# A minibinder for a LuxR regulatory protein

The target is a LuxR regulatory protein from Cupriavidus pinatubonensis.

Target sequence: MYSHLANLEEAFSSFDEAICLVGPTGAVMRVSPLAREIFAGPMFAERHGTIWHADPPMRAMLLQSVAMTCQTGVRQSMTIPAETGVTVTVDMVVGGPSLRVAGERCVLMRMQRRNSGDTQPDPDHLAAVFRITPAEARVLAALVTGQTAAAYAASAGVSVNTVRKQIAMLMAKMQCNRQSELVRKAILGQG

Starting binder, 64 residues: MSKLFIEFLSLQDYLDEREKITEKDYERLAELAKKALNDPDISPVEAKIIREQLKNFEERVKRQ

Here is the predicted structure of the unmutated complex.
């Protein structure tokens, strides 16, 4: 009598958190009610039984993080854009032996929605992670929230040319050829 | 991360925009998957994902 899958379904339906069970290649096995709400969004979702993201490089990194969690047993964490002005923080841990499906480890994925437009990444954290100056970190944090160079310059009371110079330094230090790549690396590095 | 793996994911999304996916769509995706699996930059994880995603796509085509 194999009732552990029915017990998992009951447990997941009672969770007061956005949590789901995901196989090593991204197959979604179980979802809590709040996780189902997150997956109803436009950019970060479940499609055709698998975790999905509208940005293919982000989807690739998400899938790789799931697989790494299964392979190594080391927890993974990342923050991903879910819609305009909203991010999701994703924490991944390998499930215990009772959570294996077809003999393969699965990932418990806990998700938390946040309004990114109301909250900047911490510039001190960015400075430490990417080994950039405090001024460069403040520019990077602003770019992550979607500000243009001109908008940040106006709000900070500095010239646009000063901000553009700092963006060039950021691109050199972080080995990016485009500003969009800079933003992507900053988002992925927040953990 | 393999550039061809990202192209595989992109082609999947493009094909999924259609009302109906066809055997020709599967063949196109399988062709890209074959190229990606032969890419020197492909990781074992990326290869496993490509194989499973292609199988899932094939099953969806058969179900229509």
């Amino acid at each position: 009598m194999y009732s552990h899958l029915a017990n998992l379904e009951e447990a997941f339906s009672s969770f007061d958190e956005a949590i789901c069970l995901v196989g090593p290649t991204g197959a979604v096995m179980r979802v809590s009610p709040l996780a189902r709400e997150i997956f109803a969004g436009p950019m970060f979702a479940e499609r055709h039984g698998t975790i999905w993201h509208a940005d293919p490089p982000m989807r690739a990194m998400l899938l790789q993080s799931v697989a790494m969690t299964c392979q190594t047993g080391v927890r993974q964490s990342m923050t991903i854009p879910a819609e305009t002005g909203v991010t999701v923080t994703v924490d991944m841990v390998v499930g215990g032996p009772s959570l294996r499906v077809a003999g393969e480890r699965c990932v418990l994925m806990r998700m938390q929605r946040r309004n990114s437009g109301d909250t900047q990444p911490d510039p001190d954290h960015l400075a430490a992670v990417f080994r950039i100056t405090p001024a460069e970190a403040r520019v990077l944090a602003a770019l992550v929230t979607g500000q243009t160079a001109a908008a940040y310059a106006a709000s900070a009371g500095v010239s646009v040319n000063t901000v553009r110079k700092q963006i060039a330094m950021l691109m050199a230090k972080m080995q990016c050829n485009r500003q969009s790549e800079l933003v992507r690396k900053a988002i992925l590095g927040q953990g | 991360m393999s550039k061809l793996f990202i192209e595989f994911l992109s082609l999947q999304d493009y094909l999924d925009e259609r009302e109906k996916i066809t055997e020709k769509d599967y063949e196109r995706l399988a062709e890209l998957a074959k190229k990606a699996l032969n890419d020197p930059d492909i990781s074992p994880v990326e290869a496993k994902i490509i194989r499973e995603q292609l199988k899932n796509f094939e099953e969806r085509v058969k179900r229509q």

All structures and binding outcomes described here are computed predictions, not measurements.

## Step 1: Gln53His

Gln53, in the binder's third helix, only grazes the target's Thr25 and Thr50. With Gln53His applied, predicted binding is greatly enhanced, and the variant becomes the working design.

The histidine hydrogen-bonds to the backbone of target Thr25 and rests against target Leu63. Its ring probably suits this spot by offering both a polar nitrogen and a flat surface. Elsewhere, binder Gln12 gains a hydrogen bond to target Arg59, while binder Asp16 and Arg60 lose theirs to target His48, as does binder Glu52 to target Thr25.

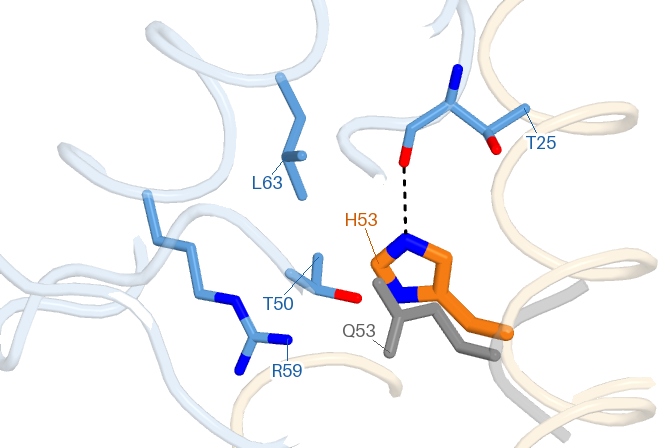
Gln53His near target Thr25, Thr50, Arg59 and Leu63, with the old side chain in gray, the new one in orange and target residues in blue. Throughout, dashed lines are the polar contacts of just the one model drawn; a bond that most other predictions lack is treated as absent in the text.

## Step 2: Asp16Gln, Glu46Ser, Ile49Gln and Arg60Ala

Binder Asp16 and Arg60 both lie against target His48, Glu46 brushes target Gln64, and Ile49 sits against target Thr25 and Leu63. Carrying these four edits, the modelled complex appears far less stable than the working design, and they are dropped.

No reliable binding arrangement emerges. A polar glutamine may be a poor substitute for isoleucine beside the target's leucine, but the edits cannot be judged separately.

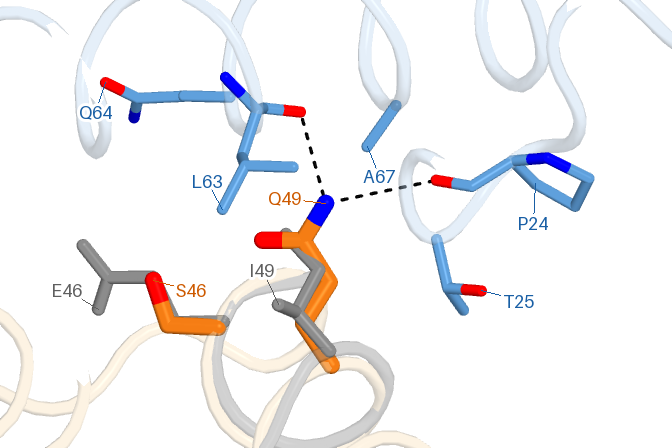
Ile49Gln and Glu46Ser with target Pro24, Thr25, Leu63, Gln64 and Ala67.

## Step 3: Phe5Arg, Ile6Met, Val45Ile and Arg60Glu

In the binder's first helix, Phe5 covers target Ala60 and Ile6 meets target Pro56 and Pro57. In the third, Val45 touches target Ala67 and Met68, and Arg60 touches target His48. Introduce these four edits and the prediction is a steep decline in binding, so none is kept.

The binder's placement becomes uncertain. Arginine would bring a charge onto a nonpolar part of the target helix, a plausible cost, though the other edits may contribute.

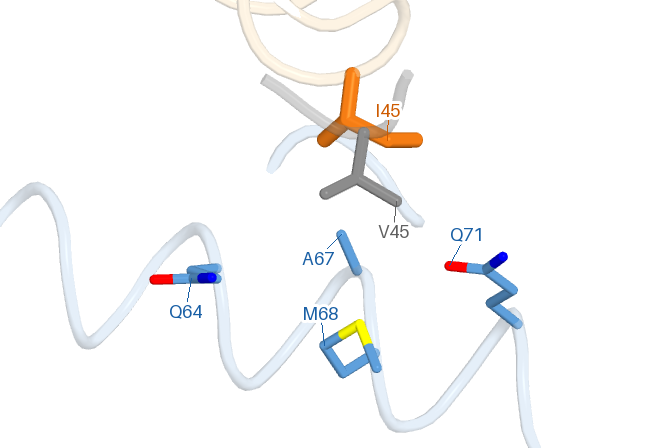
Val45Ile with target Gln64, Ala67, Met68 and Gln71.

## Step 4: Asp13Arg, Asp16Ser, Ile49Leu and Glu52Tyr

Binder Asp13 hydrogen-bonds to target Trp52 and forms a salt bridge with target Arg59. Binder Asp16 adjoins target His48, Ile49 meets target Thr25 and Leu63, and Glu52 also touches Thr25. The variant with all four edits is predicted to be strongly affinity-lowering and is set aside.

It yields no trustworthy model of the complex. Arginine at position 13 would face the target's own arginine, turning attraction into repulsion, but this step does not isolate that effect.

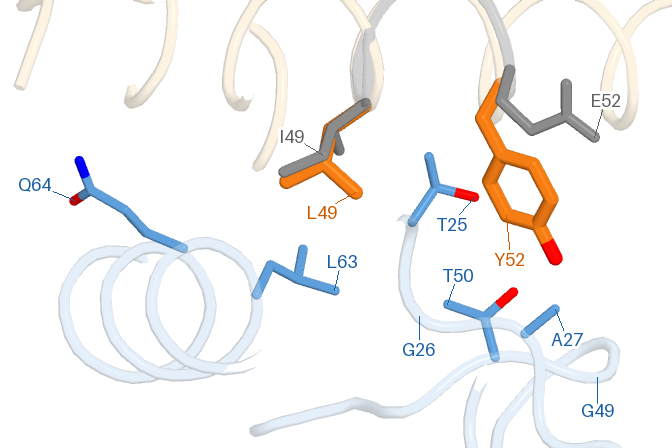
Ile49Leu and Glu52Tyr laid onto the earlier design's pose, near target Thr25, Thr50, Leu63 and Gln64.

## Step 5: Gln12Ser

Gln12, in the binder's first helix, hydrogen-bonds to target Arg59. Within this binding region, Gln12Ser is predicted to disfavor binding heavily, and glutamine stays.

The variant cannot be placed on the target with confidence. Serine may be too short to reach the arginine, and it also supports a helix less well than glutamine.

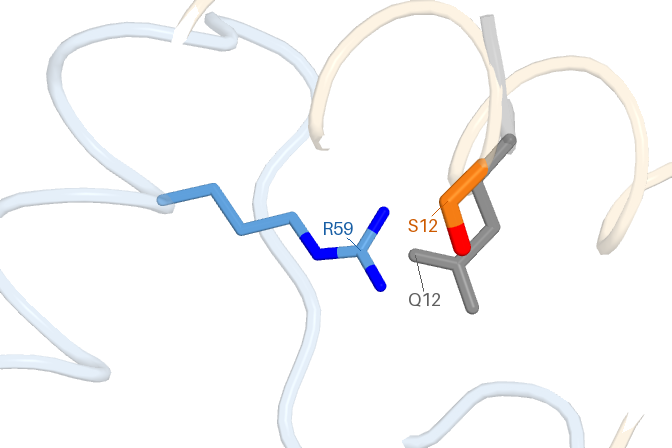
Gln12Ser laid onto the earlier design's pose, beside target Arg59.

## Step 6: Asp16Tyr

Asp16, farther along the same binder helix, lies against His48 in a target loop. Introduced into this binder, Asp16Tyr is a large improvement for predicted binding and joins the working design.

Tyrosine keeps the His48 contact, and its aromatic ring probably gives the histidine a broader surface than aspartate does. Binder Arg60 also regains its hydrogen bond to His48, and the backbone of binder Leu9 forms one with target Arg59.

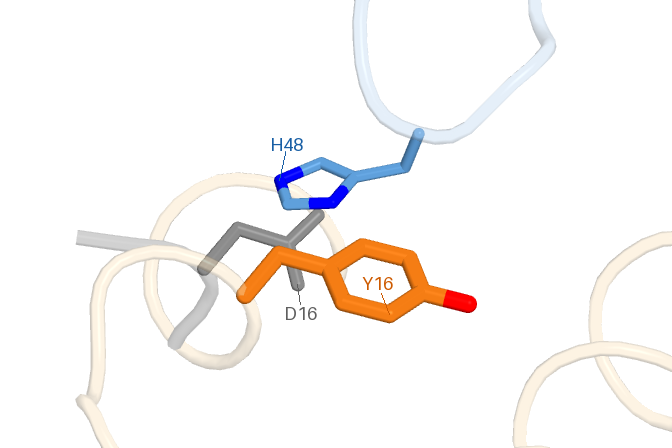
Asp16Tyr beside target His48.

## Step 7: Glu52Asp

Glu52, in the binder's third helix, rests against target Thr25. With Glu52Asp applied, predicted binding is roughly maintained, and the working design is left as it is.

The shorter acid adds a hydrogen bond to Thr25 but sits near the like charge of target Glu104, and binder Ile6 loses touch with target Pro57. These effects may cancel.

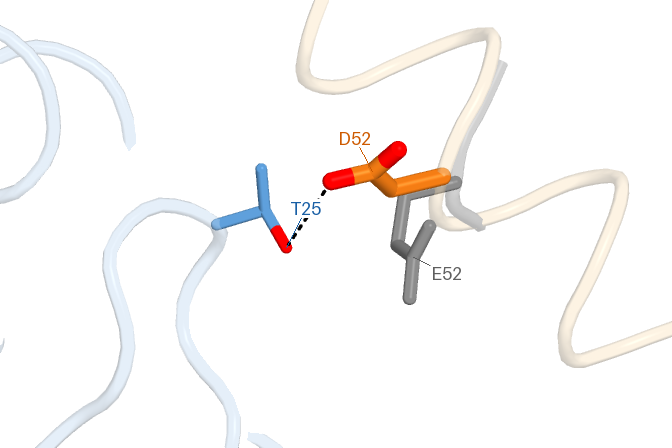
Glu52Asp beside target Thr25.

## Step 8: Ile21Thr

Ile21 lies in a binder loop and has no lasting contact with the target. Carrying Ile21Thr, the modelled complex appears about as stable as the working design, and the edit is not adopted.

Threonine also stays clear of the target, which probably explains the tolerance. The contact between binder Ile6 and target Pro57 again lapses, at no evident cost.

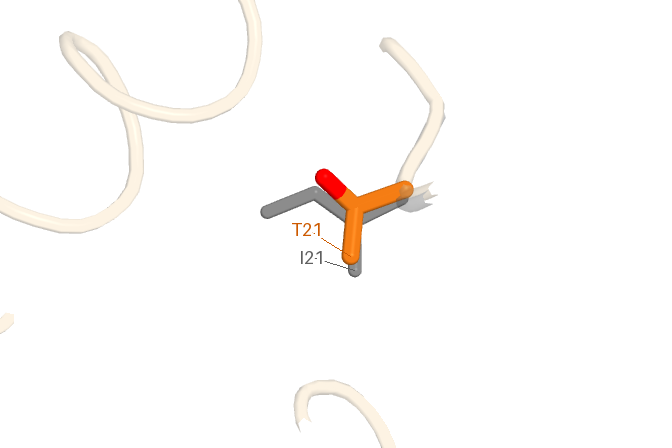
Ile21Thr, with no target residue close enough to be drawn.

## Step 9: Lys24Ala

Lys24, in the binder's second helix, makes no steady contact with the target. Introduce Lys24Ala and the prediction shows essentially no shift in binding, so lysine remains.

Alanine suits a helix and likewise lies away from the interface. Binder Ile6 once more slips off target Pro57, suggesting that this contact is marginal.

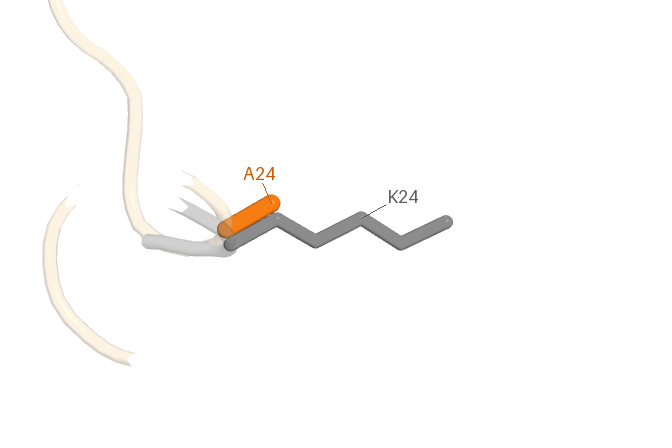
Lys24Ala, with no target residue near enough to show.

## Step 10: Tyr14Lys

Tyr14 belongs to the binder's first helix but does not consistently touch the target. Variant Tyr14Lys is predicted to be affinity-preserving, and the working design is unchanged.

Lysine finds no target partner either. Even next to the binder's Asp13, a position can apparently accept very different chemistry if it stays out of the interface.

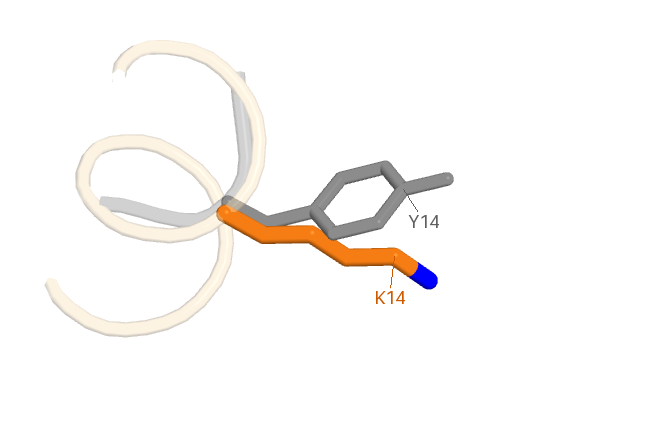
Tyr14Lys, with no target residue within drawing range.

## Step 11: Glu17Asn, Glu46Ala, Glu52Asp and Glu58Lys

Binder Glu17 and Glu58 have no steady target partners, Glu46 skims target Gln64, and Glu52 lies against target Thr25. Together, these four edits in and around the binding region are predicted to favor binding, and all enter the working design.

Asn17 lightly touches target His48, Ala46 still skims Gln64, Asp52 hydrogen-bonds to Thr25, and Lys58 stays clear of the target. Binder Phe5 and Ile49 now both reach Gln64. A closer fit around that glutamine may help, as may the binder's reduced negative charge. Glu52Asp alone is neutral in step 7, so the credit belongs to the combination.

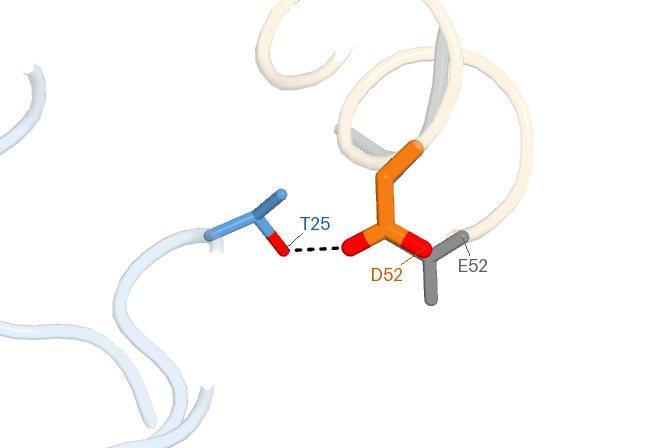
Glu52Asp, one of this step's edits, beside target Thr25.

## Step 12: Ile49Tyr

Ile49, in the binder's third helix, nestles among target Thr25, Leu63 and Gln64. Introduced into this binder, Ile49Tyr is a major setback for predicted binding and is discarded.

Of those partners, tyrosine keeps only Leu63. Binder Phe5 also parts from target Gln64, Val45 from target Met68, and Asp13 lies less closely against target Arg59. The ring is probably too bulky for the site and unsettles both contacting helices.

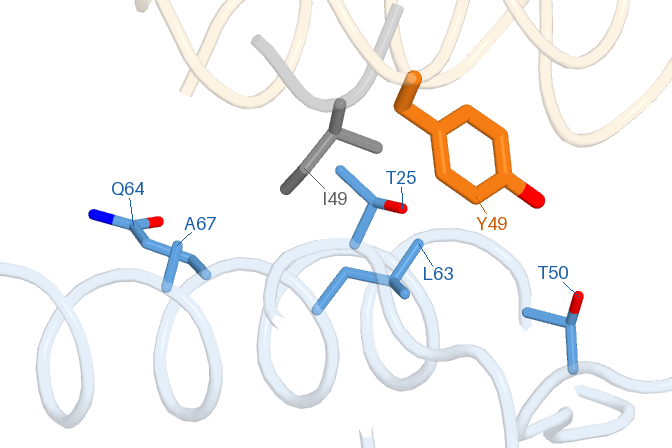
Ile49Tyr among target Thr25, Thr50, Leu63, Gln64 and Ala67.

## Step 13: Asp52Met

Binder Asp52 touches target Thr25 and hydrogen-bonds to it. With Asp52Met applied, predicted binding is sharply reduced, so aspartate is retained.

No dependable bound structure results. The lost hydrogen bond is unlikely to be the whole reason, since glutamate does about as well as aspartate without it in step 7. More probably, this position prefers a polar or acidic side chain to a nonpolar one.

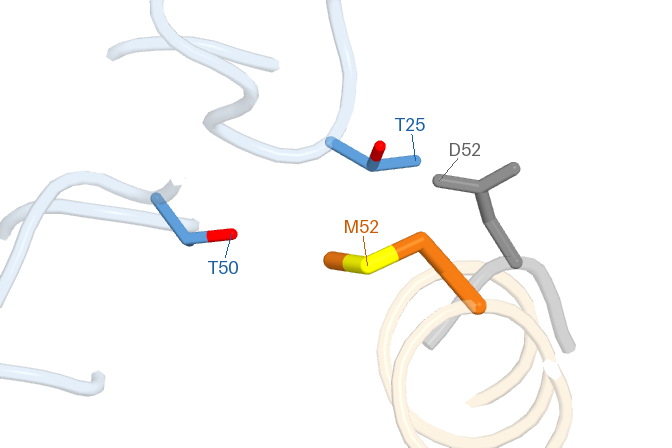
Asp52Met near target Thr25 and Thr50.

## Step 14: Phe5Gln

Phe5, early in the binder's first helix, lies across target Ala60 and Gln64. Carrying Phe5Gln, the modelled complex appears much less stable than the working design, which keeps its phenylalanine.

Glutamine loses Ala60 and makes only glancing contact with Gln64, and binder Ile49 leaves Gln64 as well. The small target alanine probably leaves room that a broad nonpolar ring fills best. That reading also fits the arginine tried among the edits of step 3.

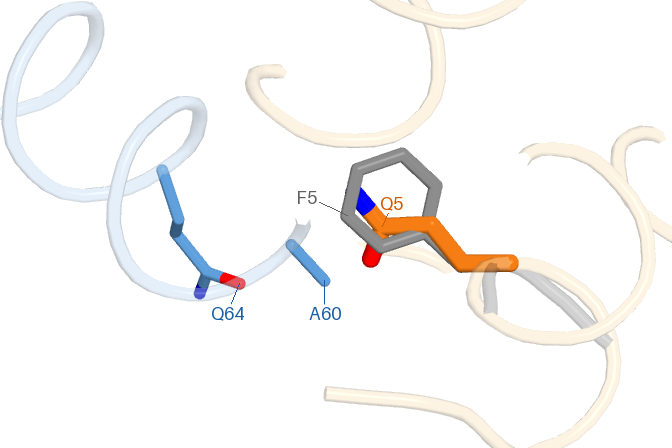
Phe5Gln with target Ala60 and Gln64.

## Step 15: Arg60Ala

Arg60, late in the binder's third helix, hydrogen-bonds to target His48. Introduce Arg60Ala and predicted binding shows no real shift, so the working design stands.

Alanine has no steady target contact, which suggests that the hydrogen bond contributes little, perhaps because water can replace it. This edit alone is therefore unlikely to account for the result of step 2.

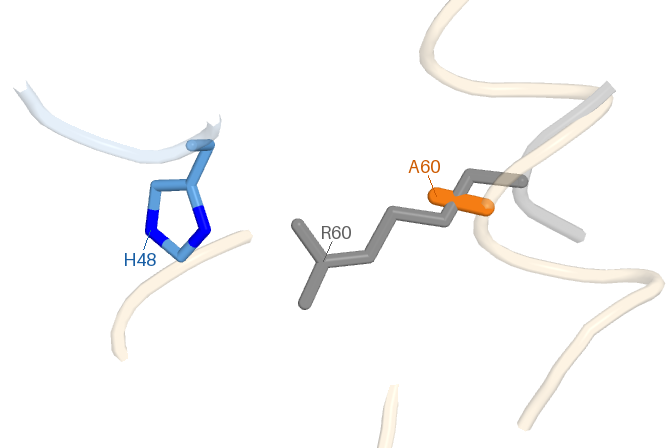
Arg60Ala near target His48.

## Step 16: Lys3Met

Lys3, near the binder's N-terminus, has no persistent target contact. Variant Lys3Met is predicted to be strongly affinity-lowering and is not carried forward.

Methionine does not engage the target either. Far along the chain, binder Lys48 loses its salt bridge to target Glu104, but the contacts do not explain how the edit causes this or why the effect is so large.

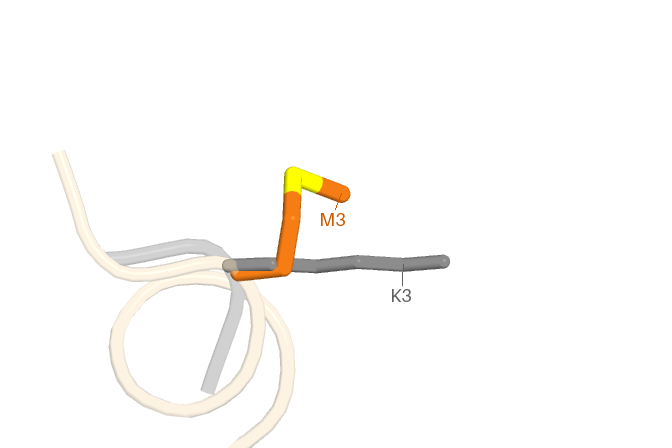
Lys3Met, with no target residue close enough to appear.

## Step 17: Asp13Ala

Binder Asp13 lies against target Trp52 and Arg59, with a hydrogen bond to the first and a salt bridge to the second. Within this binding region, Asp13Ala is predicted to disfavor binding severely, and aspartate stays.

The model no longer settles on a credible complex. Alanine can make neither polar interaction, so the carboxylate is probably an anchor. The charge reversal in step 4 is consistent with this.

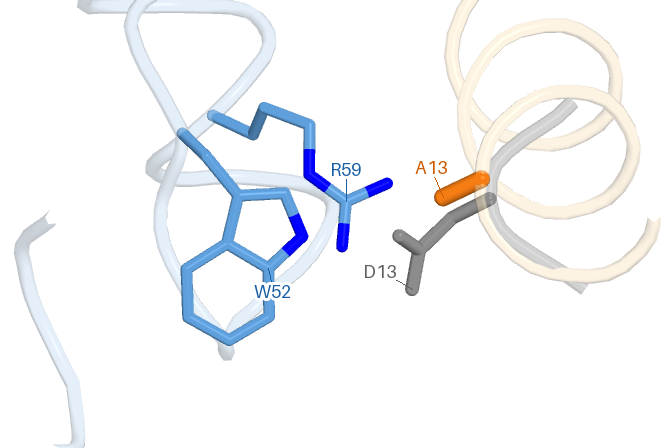
Asp13Ala laid onto the earlier design's pose, near target Trp52 and Arg59.

## The final design

The best design overall is that of step 11, carrying Asp16Tyr, Glu17Asn, Glu46Ala, Glu52Asp, Gln53His and Glu58Lys. It is predicted to bind far better than the starting binder, and its interface is modelled with confidence.

Final sequence: MSKLFIEFLSLQDYLYNREKITEKDYERLAELAKKALNDPDISPVAAKIIRDHLKNFKERVKRQ

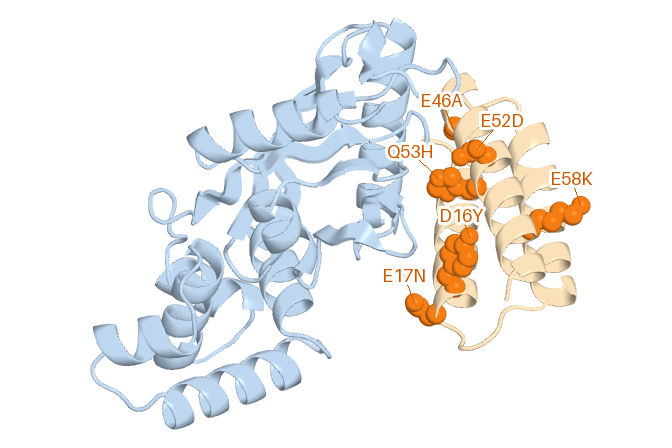
The whole final complex, with the target in pale blue, the binder in pale orange and the side chains that differ from the start as orange spheres.

## What this target wants from a binder

The predictions favor a binder whose first and third helices cover the target helix around Arg59 to Met68 and reach the loops bearing Thr25 and His48. In the binder's first helix, they favor a nonpolar ring at position 5 over target Ala60, an aspartate at 13 for target Trp52 and Arg59, and a tyrosine at 16 against target His48. Glutamine is preferred to serine at 12.

In the third helix, they favor isoleucine at 49 against target Leu63, an acid at 52 beside target Thr25, and histidine at 53 to meet both the Thr25 backbone and Leu63. Binder Met1, Ile6, Leu9, Val45 and Lys48 complete the modelled interface, though none is edited alone. Binder positions 14, 21, 24 and 60 each tolerate the one substitution tried singly.

The predictions argue against a polar side chain at binder position 5, loss of the carboxylate at 13, a bulky ring at 49 and methionine at 52. They also favor keeping the binder's Lys3, a reminder that a residue without target contacts is not always free to change.